Engineer: The surface this antibody Fv covers consists of two helices, their neighboring loops and the end of a strand on the UPF0235 protein CVV42_15280, from unclassified Candidatus Riflebacteria.

The target is: MAAELCIKQTPEGSVIMVLAVVRSSRTEIVDLHQERCRIKVKGAPVDGEANAELTGFLAKTFGVPKSKVSLKQGQTSRQKAFLLRGLDYGQAVEILDGILNRKER

The starting binder is: VH: EVKLHQSGAELVNPGASVKISCKAPGYTFNYSYMEWVKQRPGHGLEWIGEILPYDGKTNYNEKFKDKATFTADTSSNTAYMQLSSLTSDDSAVYYCAKQLPKYWGQGTTVTVSS VL: DIELTQSPSSMYASLGERVTITCKASQDVGYGLNWFQQKPGKSPKTLIYHASLLADGVPSRFSGSGSGQDYSLIISSLEFEDMGIYYCLQRYSDPQTFGGGTKLELK

This is the structural model for those sequences.
Amino acid sequence: MAAELCIKQTPEGSVIMVLAVVRSSRTEIVDLHQERCRIKVKGAPVDGEANAELTGFLAKTFGVPKSKVSLKQGQTSRQKAFLLRGLDYGQAVEILDGILNRKER
Amino acid sequence: EVKLHQSGAELVNPGASVKISCKAPGYTFNYSYMEWVKQRPGHGLEWIGEILPYDGKTNYNEKFKDKATFTADTSSNTAYMQLSSLTSDDSAVYYCAKQLPKYWGQGTTVTVSS
Amino acid sequence: DIELTQSPSSMYASLGERVTITCKASQDVGYGLNWFQQKPGKSPKTLIYHASLLADGVPSRFSGSGSGQDYSLIISSLEFEDMGIYYCLQRYSDPQTFGGGTKLELK
Repeated sequence: MAAELCIKQTPEGSVIMVLAVVRSSRTEIVDLHQERCRIKVKGAPVDGEANAELTGFLAKTFGVPKSKVSLKQGQTSRQKAFLLRGLDYGQAVEILDGILNRKER
Repeated sequence: EVKLHQSGAELVNPGASVKISCKAPGYTFNYSYMEWVKQRPGHGLEWIGEILPYDGKTNYNEKFKDKATFTADTSSNTAYMQLSSLTSDDSAVYYCAKQLPKYWGQGTTVTVSS
Repeated sequence: DIELTQSPSSMYASLGERVTITCKASQDVGYGLNWFQQKPGKSPKTLIYHASLLADGVPSRFSGSGSGQDYSLIISSLEFEDMGIYYCLQRYSDPQTFGGGTKLELK
């Protein structure tokens, strides 16, 4: 039940704290690291291409429109924060917990 | 059981406007979208759009942008949809829904007389 | 707009039967796919969100699977109260769109 460590509740929605791992073969959630969700990001450096890839990935993963996913912090940093606008905190936590539990054997 | 409570049925003339209300429990009202959905008799469901009551920002289905207007009153925990320039194509059951959605309203039937 | 195609459009099934309803999206919608039930004269009821997560109070005989473009709703053992129309909804891309529905009737 560690997903609460990397998801913050705000009035606008849920914020996921991310640690990006670039130059991977595919984009996927790896684990939690220091209260951040560690996500592999295919191909790109940590800048605009990586931010666009993460935006699309998070939209698909959390089942929300891409237009409701926005980068709030970390434009050029591996440590990023993404807003999932209007997504309920409890639903965001349940979704991420489900993904993290599938990664554990 | 938490329910969204909608205003009652409307029988209206062509060209008129109607305003449908949807009241939600206060603790959930501000922090998730209120969705609006149209269902014509014998047809499926169409998404009209949504409003986030916290900041009043809206997203409309392009098909309905000139038909529907959303507002929200956070002091009464009530969202509204106004339908303008009504035609027979607007005769339908209209639903509000929240948290896409755990909660649905009971529906409001709008009948536009010929 | 993303088109959702449900199959079958209608079906008859017996009590206790395993029922499978499918929803095909015209493009990848990831896990942004929900399932609803609507009984005659009633408002819709959410069964499944995030493709496979059971909504609160929904019996465990309901399950959802799939991602990308191909999704299924499964009723493991049909009960009398399961009659109605089932809809899928994608919420990944605006405008959000619904499938055409699957009417489930008892034999």

Analyst: None of these binders has been made or assayed, so every structure and outcome is a computed prediction. H: and L: mark the binder's heavy and light chains, and target residues have no prefix. Numbering is sequential along each chain. Each variant is compared with the incumbent, the best design so far.

Engineer: What happens with H:N30T in CDR-H1 together with L:R91I in CDR-L3?

Analyst: Predicted affinity is higher, and this variant becomes the incumbent. Neither residue at H:30 makes a steady contact. L:R91 puts a positive charge near K68, whereas isoleucine just grazes G63, V64 and P65. Relief of repulsion is a plausible reason, though the two mutations cannot be credited separately.

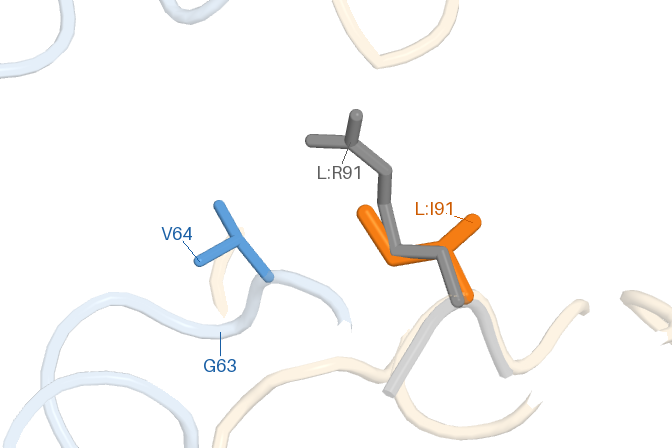
L:R91I beside G63 and V64, with the old side chain gray, the new one orange and target residues blue. These views use one predicted model apiece and draw its polar contacts as dashes; the text follows the consensus of the predictions, so the two can differ.

Engineer: And L:H50W, in CDR-L2?

Analyst: It is predicted to bind about as well, so the incumbent stays. Like histidine, tryptophan hydrogen-bonds to the T61 backbone and rests against F62 and I95. It also reaches G98, I99 and R102, while L:Y31 gains a hydrogen bond to R102. The contacts do not explain why these additions bring no benefit.

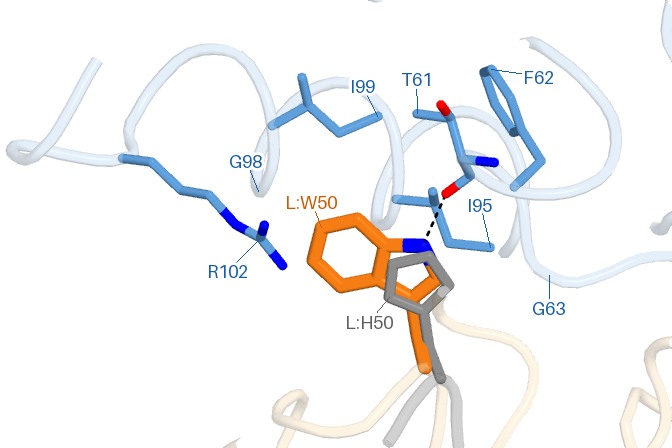
L:H50W with T61, F62, I95, G98, I99 and R102.

Engineer: How about L:Y92N in CDR-L3?

Analyst: Predicted affinity is essentially unchanged, and tyrosine remains. Its ring lies against A59 and K60, while asparagine only brushes those residues and G63 through P65. That suggests the ring's packing contributes little.

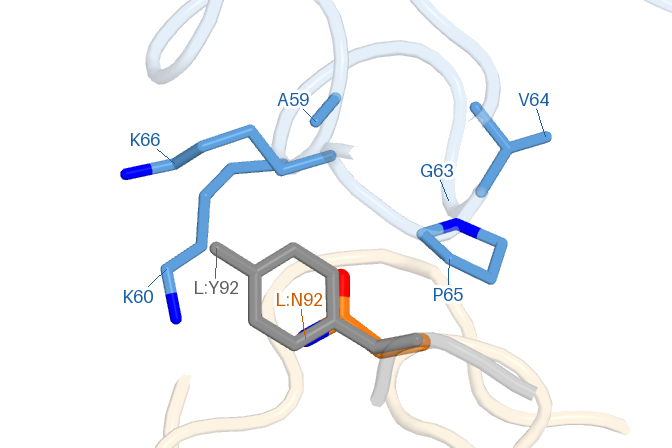
L:Y92N near A59, K60 and G63 through K66.

Engineer: What does H:Y31M do in CDR-H1?

Analyst: It leaves predicted affinity about level and is not kept. Methionine preserves tyrosine's contact with P11 and adds Q9. One large side chain seems to serve much like the other against this loop.

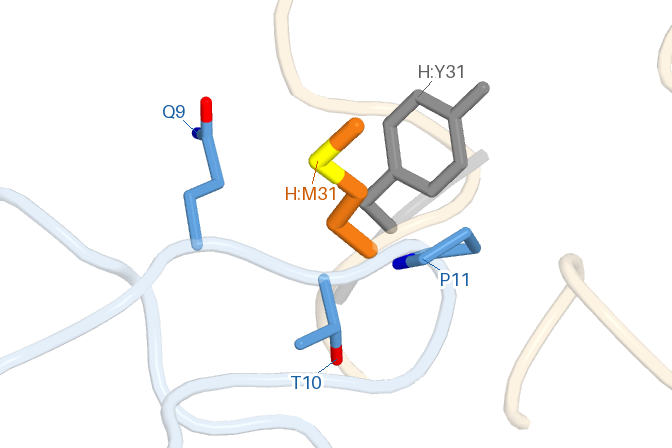
H:Y31M alongside Q9, T10 and P11.

Engineer: What about L:H50L?

Analyst: This variant is predicted to bind worse, so histidine stays. Leucine still meets F62 and I95, and L:I91 settles against G63, but the hydrogen bond to the T61 backbone disappears. Histidine and tryptophan both have a ring NH to donate and leucine has none, so the position probably wants a donor as well as packing.

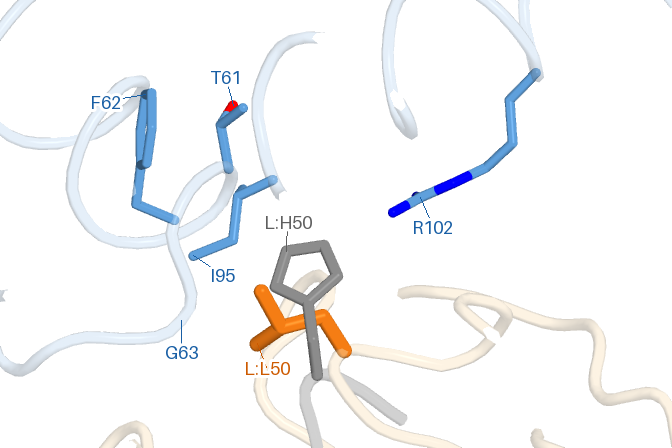
L:H50L with T61, F62 and I95.

Engineer: And L:I91F?

Analyst: Predicted affinity is lower, and isoleucine is retained. Its glancing contact with G63, V64 and P65 gives way to a ring pressed against G63. Glycine exposes mostly backbone, which may offer a bulky aromatic group no pocket to fill.

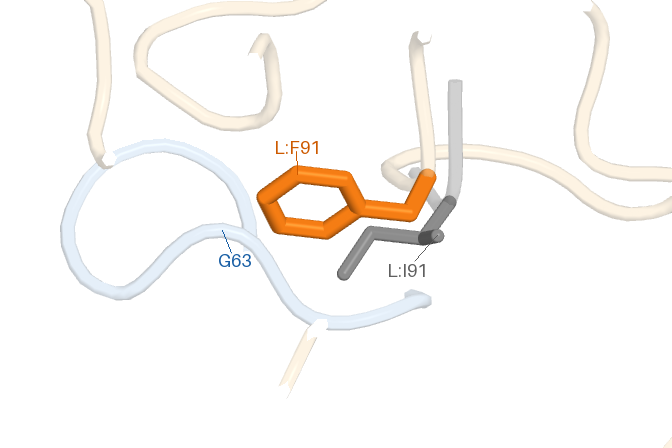
L:I91F next to G63.

Engineer: How does L:G32P fare in CDR-L1?

Analyst: It is predicted to bind worse and is dropped. Glycine hardly reaches G63, while proline contacts both K60 and G63. L:Y31 also meets K60, and L:Y92 gains packing and a backbone hydrogen bond with K66. However, H:L100 loses L87 and Q91. Rigid proline may shift the binder's seating at the expense of CDR-H3.

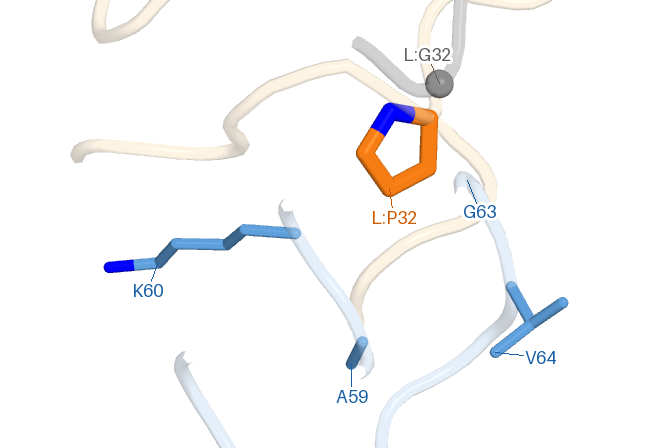
L:G32P with A59, K60, G63 and V64.

Engineer: What comes of L:S52F in CDR-L2?

Analyst: The variant is predicted to bind better and takes over as incumbent. Serine scarcely reaches R102, but phenylalanine lies against both G98 and R102. A glycine in a helix leaves an open patch, and the ring plausibly covers it while leaning on the long arginine side chain.

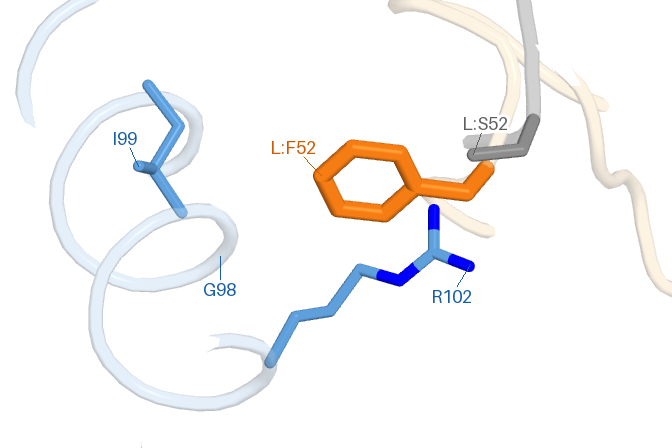
L:S52F with G98, I99 and R102.

Engineer: And H:Y31S?

Analyst: Predicted affinity is higher, making this the incumbent. Tyrosine simply rests on P11. Serine keeps that contact, hydrogen-bonds to D88 and forms a backbone-to-backbone hydrogen bond with P11. H:T30 now bonds to the P11 backbone too, although H:Y33 loses packing with R85, and L:D28 with K60. The small residue probably lets the loops approach more closely than tyrosine or methionine allows.

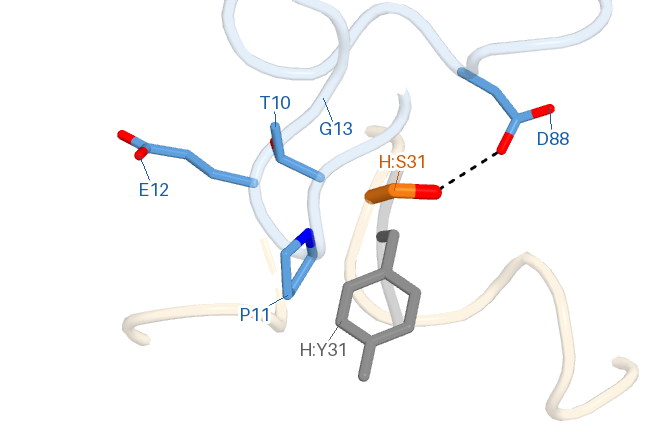
H:Y31S with T10 through G13 and D88.

Engineer: What about H:L52V in CDR-H2 combined with L:L53R in CDR-L2?

Analyst: Together they give lower predicted affinity, and neither is kept. Valine holds R85 but gives up G86. Arginine retains the I95 contact and adds packing, a salt bridge and a hydrogen bond with E94. Packing also grows at P65 and K60, yet H:T30 and H:S31 lose their hydrogen bonds to P11 and D88. The heavy-chain losses may outweigh the gains, but neither mutation can be blamed alone.

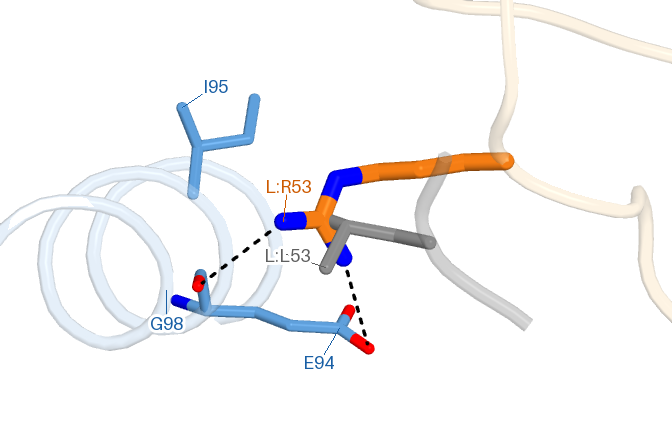
L:L53R with E94, I95 and G98.

Engineer: How does H:L100V do in CDR-H3?

Analyst: Predicted binding is about the same, so leucine stays. It spans L87 and Q91, while the shorter valine reaches only Q91. The L87 contact alone appears dispensable.

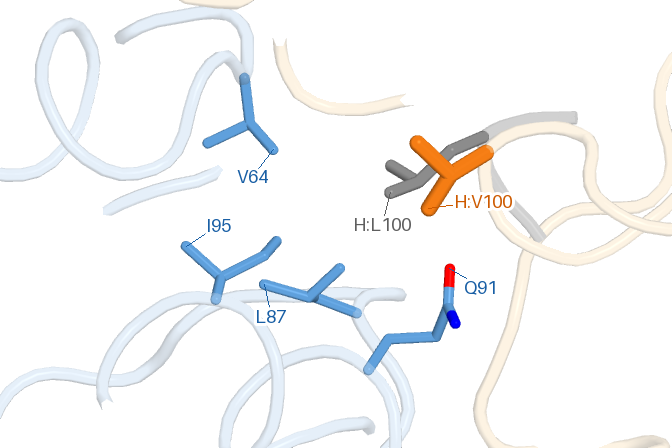
H:L100V among V64, L87, Q91 and I95.

Engineer: And L:F52D?

Analyst: There is no clear change in predicted affinity, and the incumbent keeps phenylalanine. Aspartate trades packing against G98 and R102 for a salt bridge with R102. L:Y31 and L:H50 also engage that arginine, while H:S31 loses its bond to D88. Charge pairing and aromatic packing look like comparable ways to hold R102.

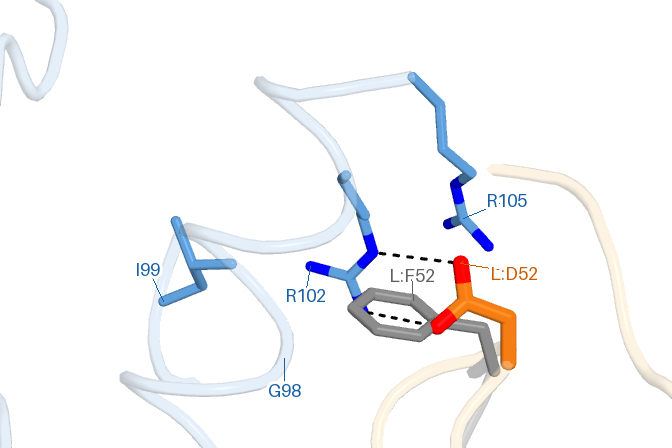
L:F52D with G98, I99, R102 and R105.

Engineer: What is the effect of H:Y33S in CDR-H1?

Analyst: Lower predicted affinity, so tyrosine remains. It lies against K68 and G86 and hydrogen-bonds to R85. Serine instead bonds to K68 and, backbone to backbone, to G86. H:Q99 loses its bond to D88, though L:D28 regains packing with K60 and H:D55 is no longer near the like-charged E12. The new polar contacts apparently cannot replace a ring that fills this space and reaches R85.

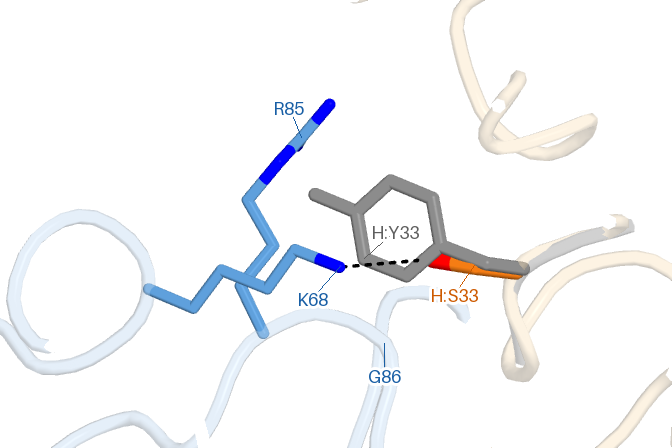
H:Y33S with K68, R85 and G86.

Engineer: What about L:I91W with L:Y92E?

Analyst: The pair is predicted to bind worse and is set aside. Tryptophan presses on G63 and V64, where isoleucine only skims G63 and P65. Glutamate has faint contacts in place of tyrosine's packing against A59, K60 and V64. H:D55 again moves clear of E12. Excess bulk at L:91 would fit the phenylalanine result, but glutamate may contribute too.

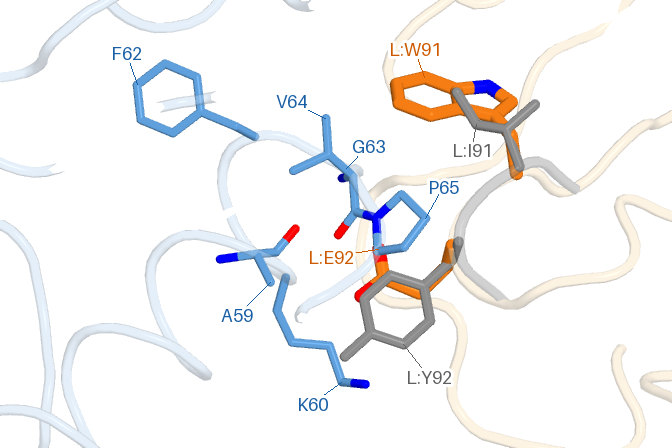
L:I91W and L:Y92E with A59, K60 and F62 through P65.

Engineer: And H:Q99Y in CDR-H3?

Analyst: It is predicted to bind about equally well, and glutamine stays. Tyrosine preserves packing with D88 and Q91 and the backbone hydrogen bond to Q91, but lacks the hydrogen bond to D88. That bond seems either minor or offset by the ring.

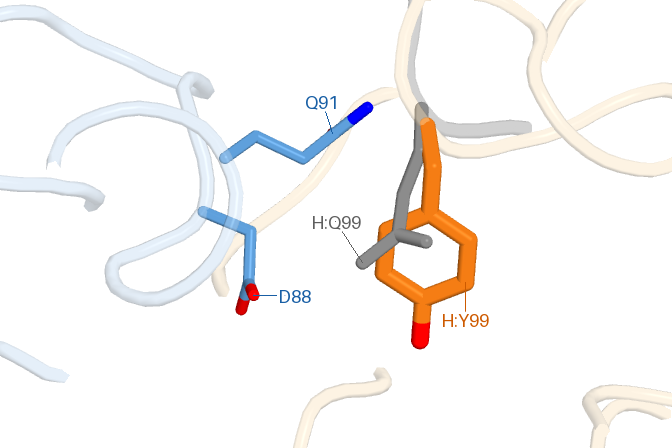
H:Q99Y with D88 and Q91.

Engineer: How does L:L53I turn out?

Analyst: Predicted affinity holds roughly steady, leaving the incumbent in place. Isoleucine adds E94 to leucine's contact with I95, and L:Y49 gains Q91 and I95. Meanwhile H:S31 and H:Q99 lose their hydrogen bonds to D88. The changes may cancel, or each may matter little.

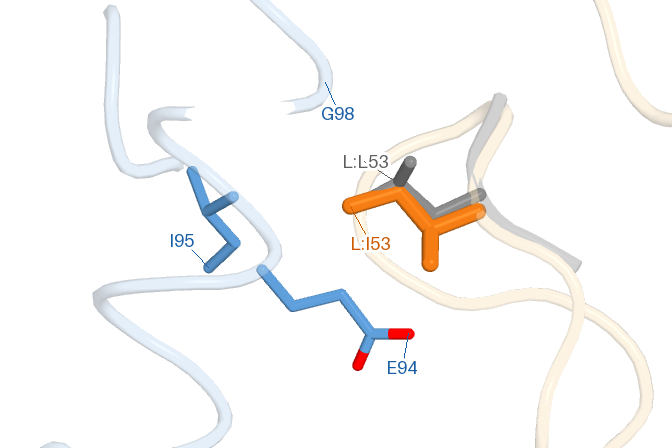
L:L53I with E94, I95 and G98.

Engineer: Which design is best overall?

Analyst: The one carrying H:N30T, H:Y31S, L:S52F and L:R91I. It is predicted to bind far better than the start, and its interface is modelled with confidence.

Its sequence is: VH: EVKLHQSGAELVNPGASVKISCKAPGYTFTSSYMEWVKQRPGHGLEWIGEILPYDGKTNYNEKFKDKATFTADTSSNTAYMQLSSLTSDDSAVYYCAKQLPKYWGQGTTVTVSS VL: DIELTQSPSSMYASLGERVTITCKASQDVGYGLNWFQQKPGKSPKTLIYHAFLLADGVPSRFSGSGSGQDYSLIISSLEFEDMGIYYCLQIYSDPQTFGGGTKLELK

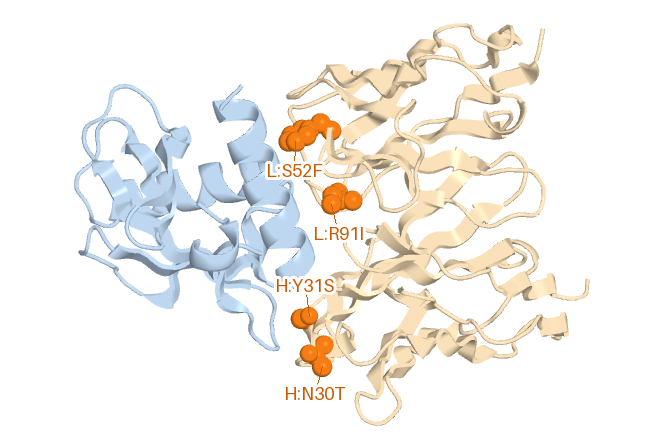
The whole final complex, with the target pale blue, the binder pale orange and the mutated side chains as orange spheres.

Engineer: So what does this target want from a binder?

Analyst: On the heavy chain, the predictions favor a small polar residue at H:31, with that residue and H:T30 bonding to the P11 backbone, and tyrosine at H:33 against K68, R85 and G86. Salt bridges from H:E50 to K68, H:D55 to R85, H:K102 to E94 and L:D28 to K60 surround these contacts, though no variant probes them directly.

On the light chain, they favor a ring at L:50 that donates a hydrogen bond to T61, an aromatic or acidic partner for R102 at L:52, and a moderate, uncharged side chain at L:91. They disfavor proline at L:32, leucine at L:50, serine at H:33, and aromatic bulk or probably positive charge at L:91. Added contacts deserve caution when they cost the heavy chain its hold on the P11 loop or the region from R85 to Q91.